User: How does this minibinder sit on its target, an RNA methyltransferase from Nitrososphaerota?

Target: MKDVGEFIDDLRKTSNGGVSIQAVCADAVYGLEHILQALKITIESEKRKITLVGRPEMDLLLRISCTDQISRALKDIGLRNQAPGCFILFSKEKKKLIKVTRRICNTHLKIDDSVLKPNKTKRALICRRLGVQLNKFLSNDDAFTSYLSERAALLTK

Starting binder: MEERIRGRFEVREVEPPNAPPGSRRYRIYDRRSGLFVAVAYSDPDRPPSQIERNPAYVAETPADERLLEEILDELIAELEEERRRARR

A model of the two together, with the target as the first chain:
Amino acid sequence: MKDVGEFIDDLRKTSNGGVSIQAVCADAVYGLEHILQALKITIESEKRKITLVGRPEMDLLLRISCTDQISRALKDIGLRNQAPGCFILFSKEKKKLIKVTRRICNTHLKIDDSVLKPNKTKRALICRRLGVQLNKFLSNDDAFTSYLSERAALLTK
Amino acid sequence: MEERIRGRFEVREVEPPNAPPGSRRYRIYDRRSGLFVAVAYSDPDRPPSQIERNPAYVAETPADERLLEEILDELIAELEEERRRARR
Repeated sequence: MKDVGEFIDDLRKTSNGGVSIQAVCADAVYGLEHILQALKITIESEKRKITLVGRPEMDLLLRISCTDQISRALKDIGLRNQAPGCFILFSKEKKKLIKVTRRICNTHLKIDDSVLKPNKTKRALICRRLGVQLNKFLSNDDAFTSYLSERAALLTK
Repeated sequence: MEERIRGRFEVREVEPPNAPPGSRRYRIYDRRSGLFVAVAYSDPDRPPSQIERNPAYVAETPADERLLEEILDELIAELEEERRRARR
């Protein structure tokens, strides 16, 4: 696969709008719980019609990146060629979700959930991107994930 | 006391990154949903103490909303008392 952006666009096109699809670089993700917290915020925001942007997959991108600027989020955490990435799919329609998941698994991509695992290197990279200093309370995985959730919800420093 | 459990809510004092010395911050979570609820904080340079609620959070019942408001009122009172004490 030569261009991950083209692959994502094709996936969205063929899903017929029934599955929200987003992808981010693995370095931006601090474990499954980080994604789940960001997704909860997007889903609850959509229910209340207060998403940051109209498309829920783009709202999710903003929550993971902790910015309200789509261009900044794409630059900071968008997929890059030859780097590990994370696909995030969500839908109310389970059958469509399974279909899109199957298409991704049938590609030449290697599936490796370990790339999502929290670690000190990821924490340092995320802190640098967000402009914050690592301290004792942010060095704990639960504390750091909780901080990211607050930032995603409030978009404050 | 760093962690407080009040019904479904967990209140934890946290160290705010990039904040002026003397800043205090409480973060509130809903233990059942796992969703971030609100922060209550003070900044010595910018009175009064503030509450910022997660716009995506809605309490499940009116009783939970009343409990949340009680918690926030208590935290603000605590933060303001500390501010008054520090000004002497």

Reply: All structures and outcomes here come from computer modelling, not measurement. The binder lays two strands against a target helix. Its R25 and R27 form salt bridges with target E150, Y29 hydrogen-bonds to the backbone of target S146, and F36 rests against target E150, A153 and L154.

Loops extend the site on both sides. Binder E15, P17 and N18 meet the target's surface around G131, V132 and F137, while the binder's 54–58 loop reaches target E44, R48 and A153.

User: What does P17→V + F36→N + N54→W do in the first trial?

Reply: The modelled interface deteriorates sharply, leaving no reliable pose. Binder P17 originally touches target V132, L138 and Y147, and N54 touches target A153. Replacing F36 with a small polar side chain plausibly costs hydrophobic contact, but the substitutions cannot be separated.

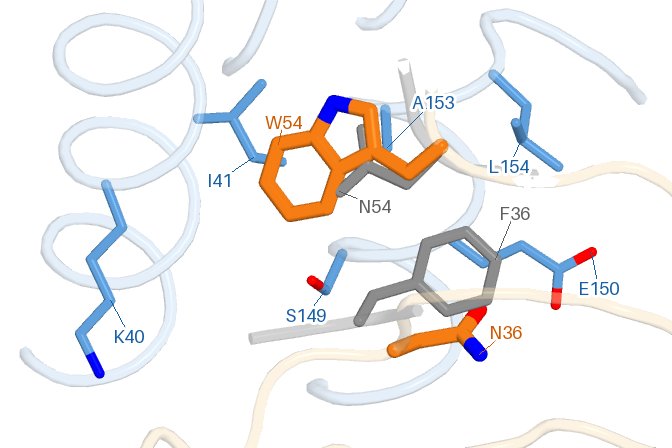
F36→N and N54→W laid onto the starting pose near target E150, A153 and L154, with old side chains gray, new ones orange and target residues blue. These views use one predicted model apiece and draw its polar contacts as dashes; the discussion ignores those that don't recur across predictions.

User: And Y29→H + F36→N + V58→I?

Reply: Again it deteriorates severely, with no dependable placement. These substitutions alter the binder's contacts with target S146, the A153/L154 patch and R48. F36→N recurs, making it a suspect without isolating it. The starting design remains the running best.

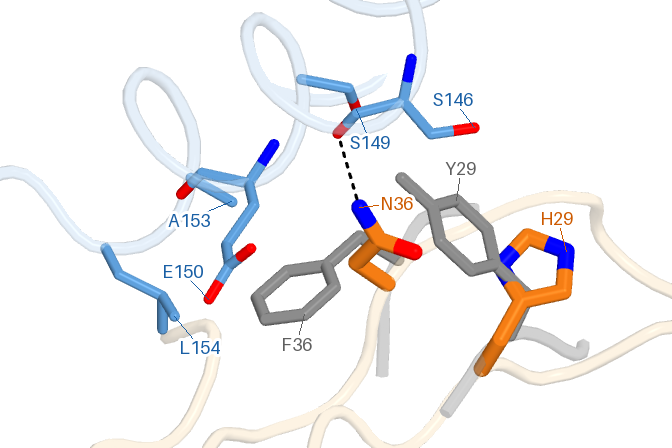
F36→N and Y29→H near target S146, E150, A153 and L154.

User: What about E15→R + R25→Q + R27→N + N54→D?

Reply: A large deterioration follows, and the pose becomes uncertain. Neutral amides cannot reproduce the arginines' salt bridges to target E150, which may contribute, though the binder's contacts with target F137 and A153 are altered too.

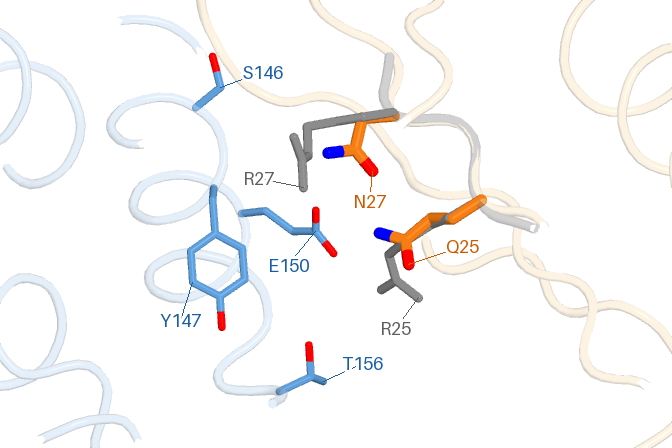
R27→N and R25→Q laid onto the starting pose near target S146, Y147 and E150.

User: How does Y29→L fare alone?

Reply: The modelled interface improves, making this the running best. Leucine gives up tyrosine's hydrogen bond and packing with target S146 and finds no lasting partner, while binder R27 loses its packing against target E150. The contacts do not explain the gain, but that hydrogen bond appears dispensable.

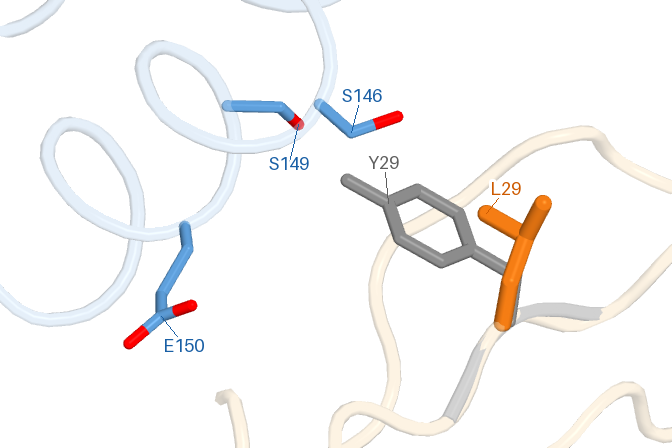
Y29→L beside target S146, S149 and E150.

User: With leucine carried forward, what does E15→R + N18→G + A56→G + A86→R give?

Reply: The interface deteriorates greatly. Binder position 15 keeps target F137 but loses N135. G18 loses asparagine's hydrogen bond to the target G131 backbone and its contact with V132. G56 retains a backbone bond to target R48 but leaves E44, and position 86 stays off the interface. The glycines may both remove contacts and loosen their loops.

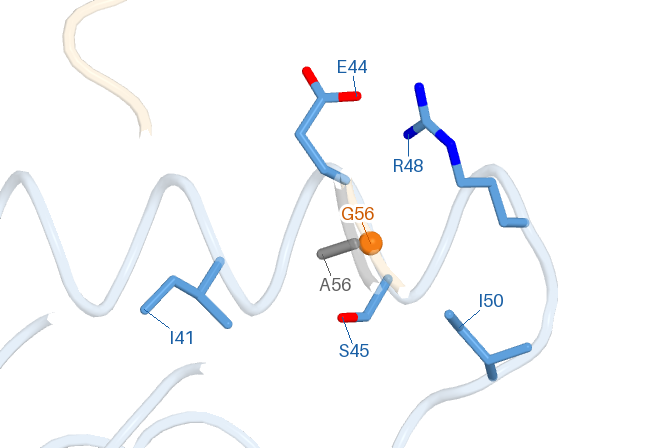
A56→G near target E44, S45, R48 and I50.

User: What happens with P17→V + R27→Q + S42→A + I51→V?

Reply: The modelled interface holds about level, so nothing is kept. Valine covers target V132 and Y147 as proline does. Glutamine trades the salt bridge for hydrogen bonds to target E150 and the S146 backbone. Binder positions 42 and 51 stay clear of the target, while binder R12 and V14 pick up target S146 and F137, respectively.

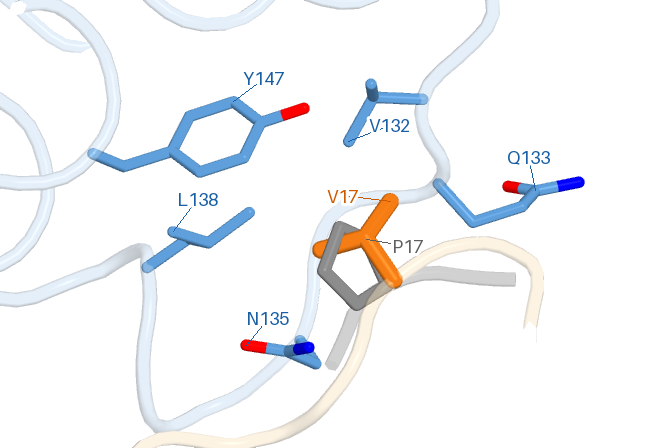
P17→V near target V132, L138 and Y147.

User: And R25→H + R27→S + F36→G?

Reply: The deterioration is steep, and no trustworthy pose emerges. The binder gives up both arginines facing target E150 and the ring covering target A153 and L154. Either loss could matter, and glycine may also weaken the strand.

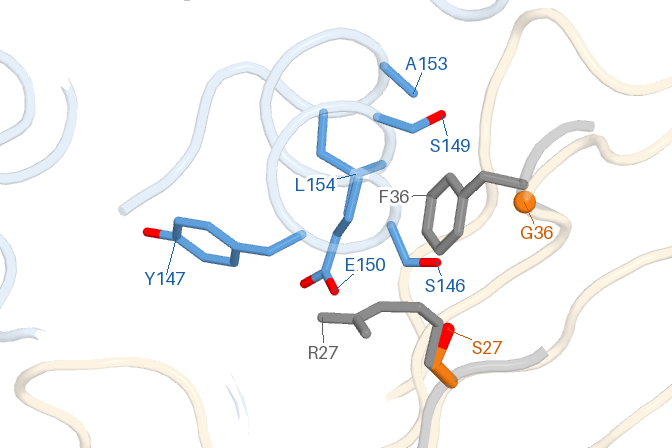
F36→G and R27→S laid onto the earlier pose near target S146, E150, A153 and L154.

User: What does P17→V do by itself?

Reply: It makes essentially no difference. Both side chains are compact and nonpolar, and both touch target V132 and Y147, so proline's ring seems unnecessary.

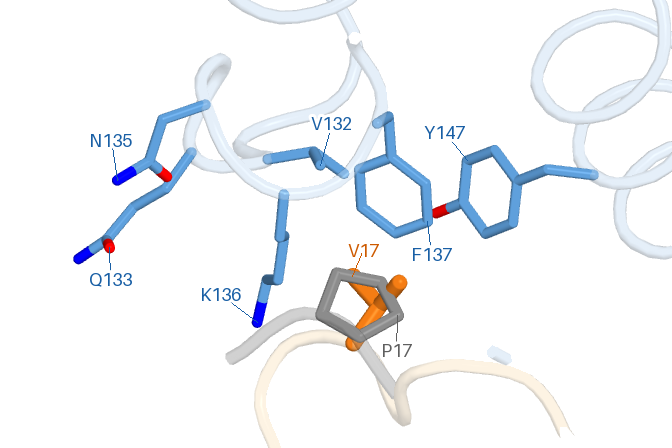
P17→V near target V132, F137 and Y147.

User: How about P16→A + P17→A + N18→F?

Reply: Here the modelled interface deteriorates markedly. Binder position 16 loses a faint contact with target N135, and position 17 moves from target V132 and Y147 to K136. F18 touches target V132, F137 and Y147 but cannot make asparagine's side-chain hydrogen bonds, and the link to G131 goes. The new aromatic contacts apparently do not compensate for the loop's other changes.

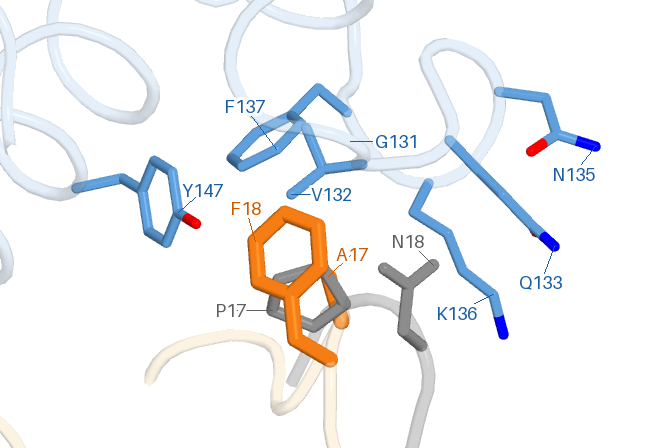
N18→F and P17→A near target G131, V132, K136, F137 and Y147.

User: What comes of D73→A?

Reply: The interface is virtually unchanged. This position lies in the binder's helix, and neither side chain engages the target.

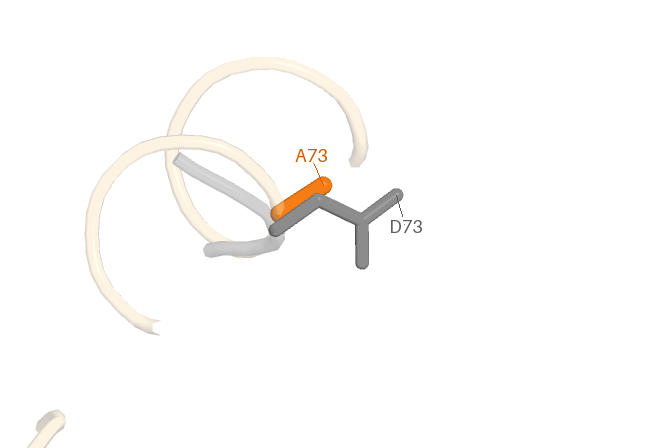
D73→A, with no target residue close enough to draw.

User: And R27→Q alone?

Reply: The result is about even. Glutamine hydrogen-bonds to target E150 and the S146 backbone, while binder R12, V14 and A56 gain contacts with target S146, F137 and I41, respectively. A positive charge seems optional at 27, at least with binder R25 present.

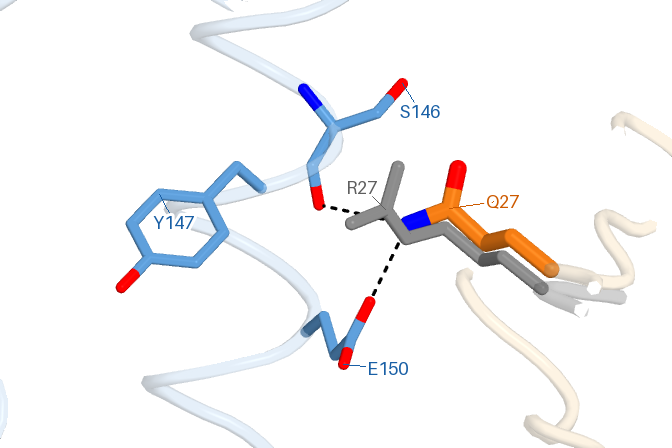
R27→Q beside target S146, Y147 and E150.

User: Does E52→R change anything?

Reply: Not appreciably. Either side chain on this binder strand leans against target L154, presumably through its nonpolar stem, so charge seems to matter little. The Y29→L design is still the running best.

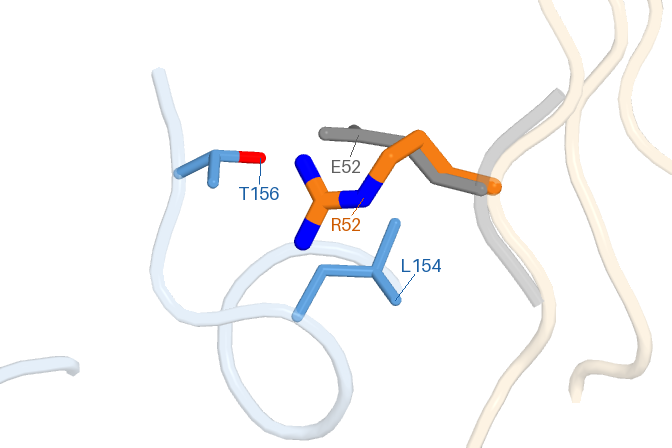
E52→R near target L154 and T156.

User: What about P17→V + R27→Q + N54→F?

Reply: This improves the modelled interface, and all three substitutions enter the running best. Where binder N54 touches only target A153, phenylalanine also reaches I41 and E44, bridging two target helices. V17 adds target L138, and Q27 hydrogen-bonds to target S146 and E150. Binder V14, L35 and A56 gain target F137, E44 and I50, respectively.

P17→V and R27→Q are each neutral alone, so the ring's wider coverage is a plausible explanation, though N54→F is not tested separately.

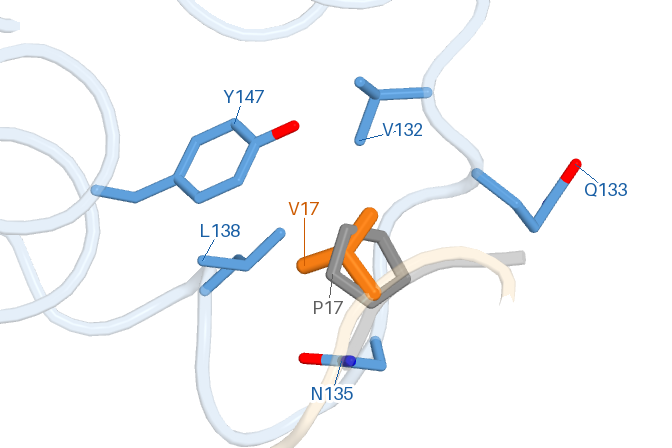
P17→V near target V132, L138 and Y147.

User: From there, what does E15→L + S33→V + A56→P do?

Reply: The interface deteriorates substantially, and the contacts hardly explain why. Binder L15 still touches target F137, V33 keeps the backbone bond to target K40, and P56 retains alanine's partners while adding packing against target R48. Binder R12 and P55 gain contacts, although V17 loses target L138. Loop strain is possible but unproven.

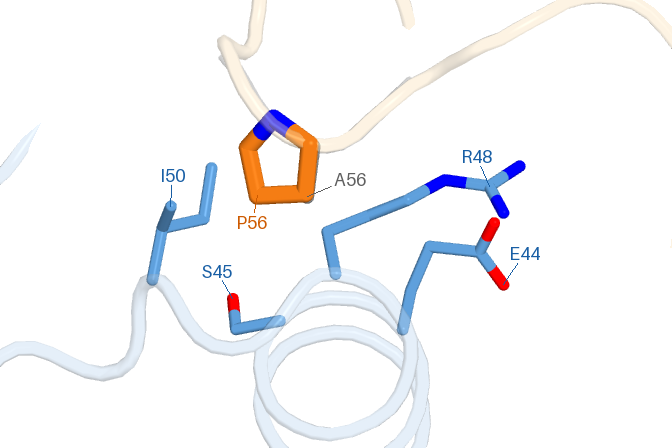
A56→P near target E44, S45, R48 and I50.

User: And V17→K?

Reply: That single substitution brings a large deterioration. Lysine keeps target Y147 but loses V132 and L138, and its positive charge lies near target R151. Binder N18 also loses its bond to the target G131 backbone. Charge repulsion and poorer nonpolar packing probably unsettle the loop.

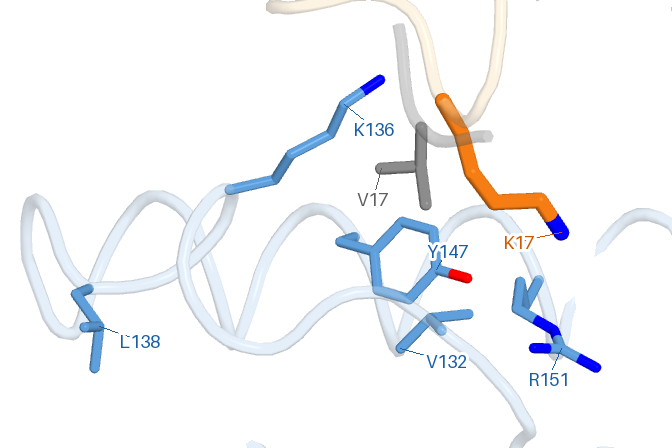
V17→K near target V132, L138, Y147 and R151.

User: What does E15→G + L29→W + E52→R + A59→P give?

Reply: The modelled interface improves, and this becomes the running best. Unlike leucine, binder W29 reaches target Q37, S146 and S149. R52 keeps its contact with target L154 and adds a hydrogen bond to that residue's backbone. G15 only grazes target F137, and P59 stays off the target.

Binder P16 now touches target F137 and bonds through its backbone to N135, while N18 gains the target Q133 backbone. Binder V14 and V17 lose target F137 and V132, respectively. Tryptophan's broad face and a resettled loop may both help, but no substitution is isolated.

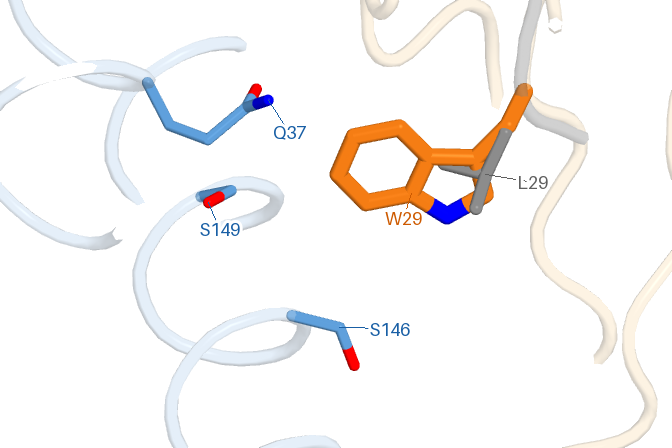
L29→W beside target Q37, S146 and S149.

User: Which design is best overall, and what does this target want?

Reply: The design from that trial is best, with a confidently predicted interface much improved over the start. It carries E15→G + P17→V + R27→Q + Y29→W + E52→R + N54→F + A59→P.

Final binder: MEERIRGRFEVREVGPVNAPPGSRRYQIWDRRSGLFVAVAYSDPDRPPSQIRRFPAYVPETPADERLLEEILDELIAELEEERRRARR

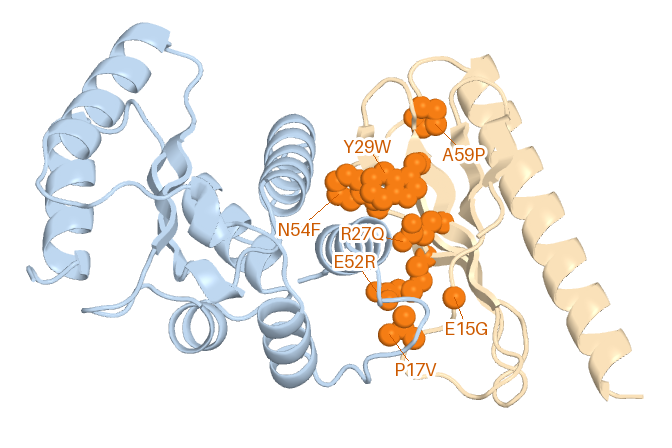
The whole final complex, with the target pale blue, the binder pale orange and side chains that differ from the start as orange spheres.

The predictions favor nonpolar coverage of the target's helices: binder F36 over target A153 and L154, F54 between target I41 and A153, and W29 against target Q37, S146 and S149. Support for each ring comes only from combined substitutions, and leucine at 29 also beats tyrosine.

Around target E150, they favor binder R25 alongside a hydrogen-bond donor at 27, either arginine or glutamine. In the binder's loops, they favor compact, nonpolar proline or valine at 17 near target Y147, asparagine at 18 to bond with the target's backbone, and alanine at 56 near target E44 and R48.

The clearest thing to avoid is lysine at binder position 17, close to target R151. Combinations that remove F36, replace both R25 and R27, or replace N18 or A56 are also predicted to bind much more poorly, although their individual costs remain unresolved.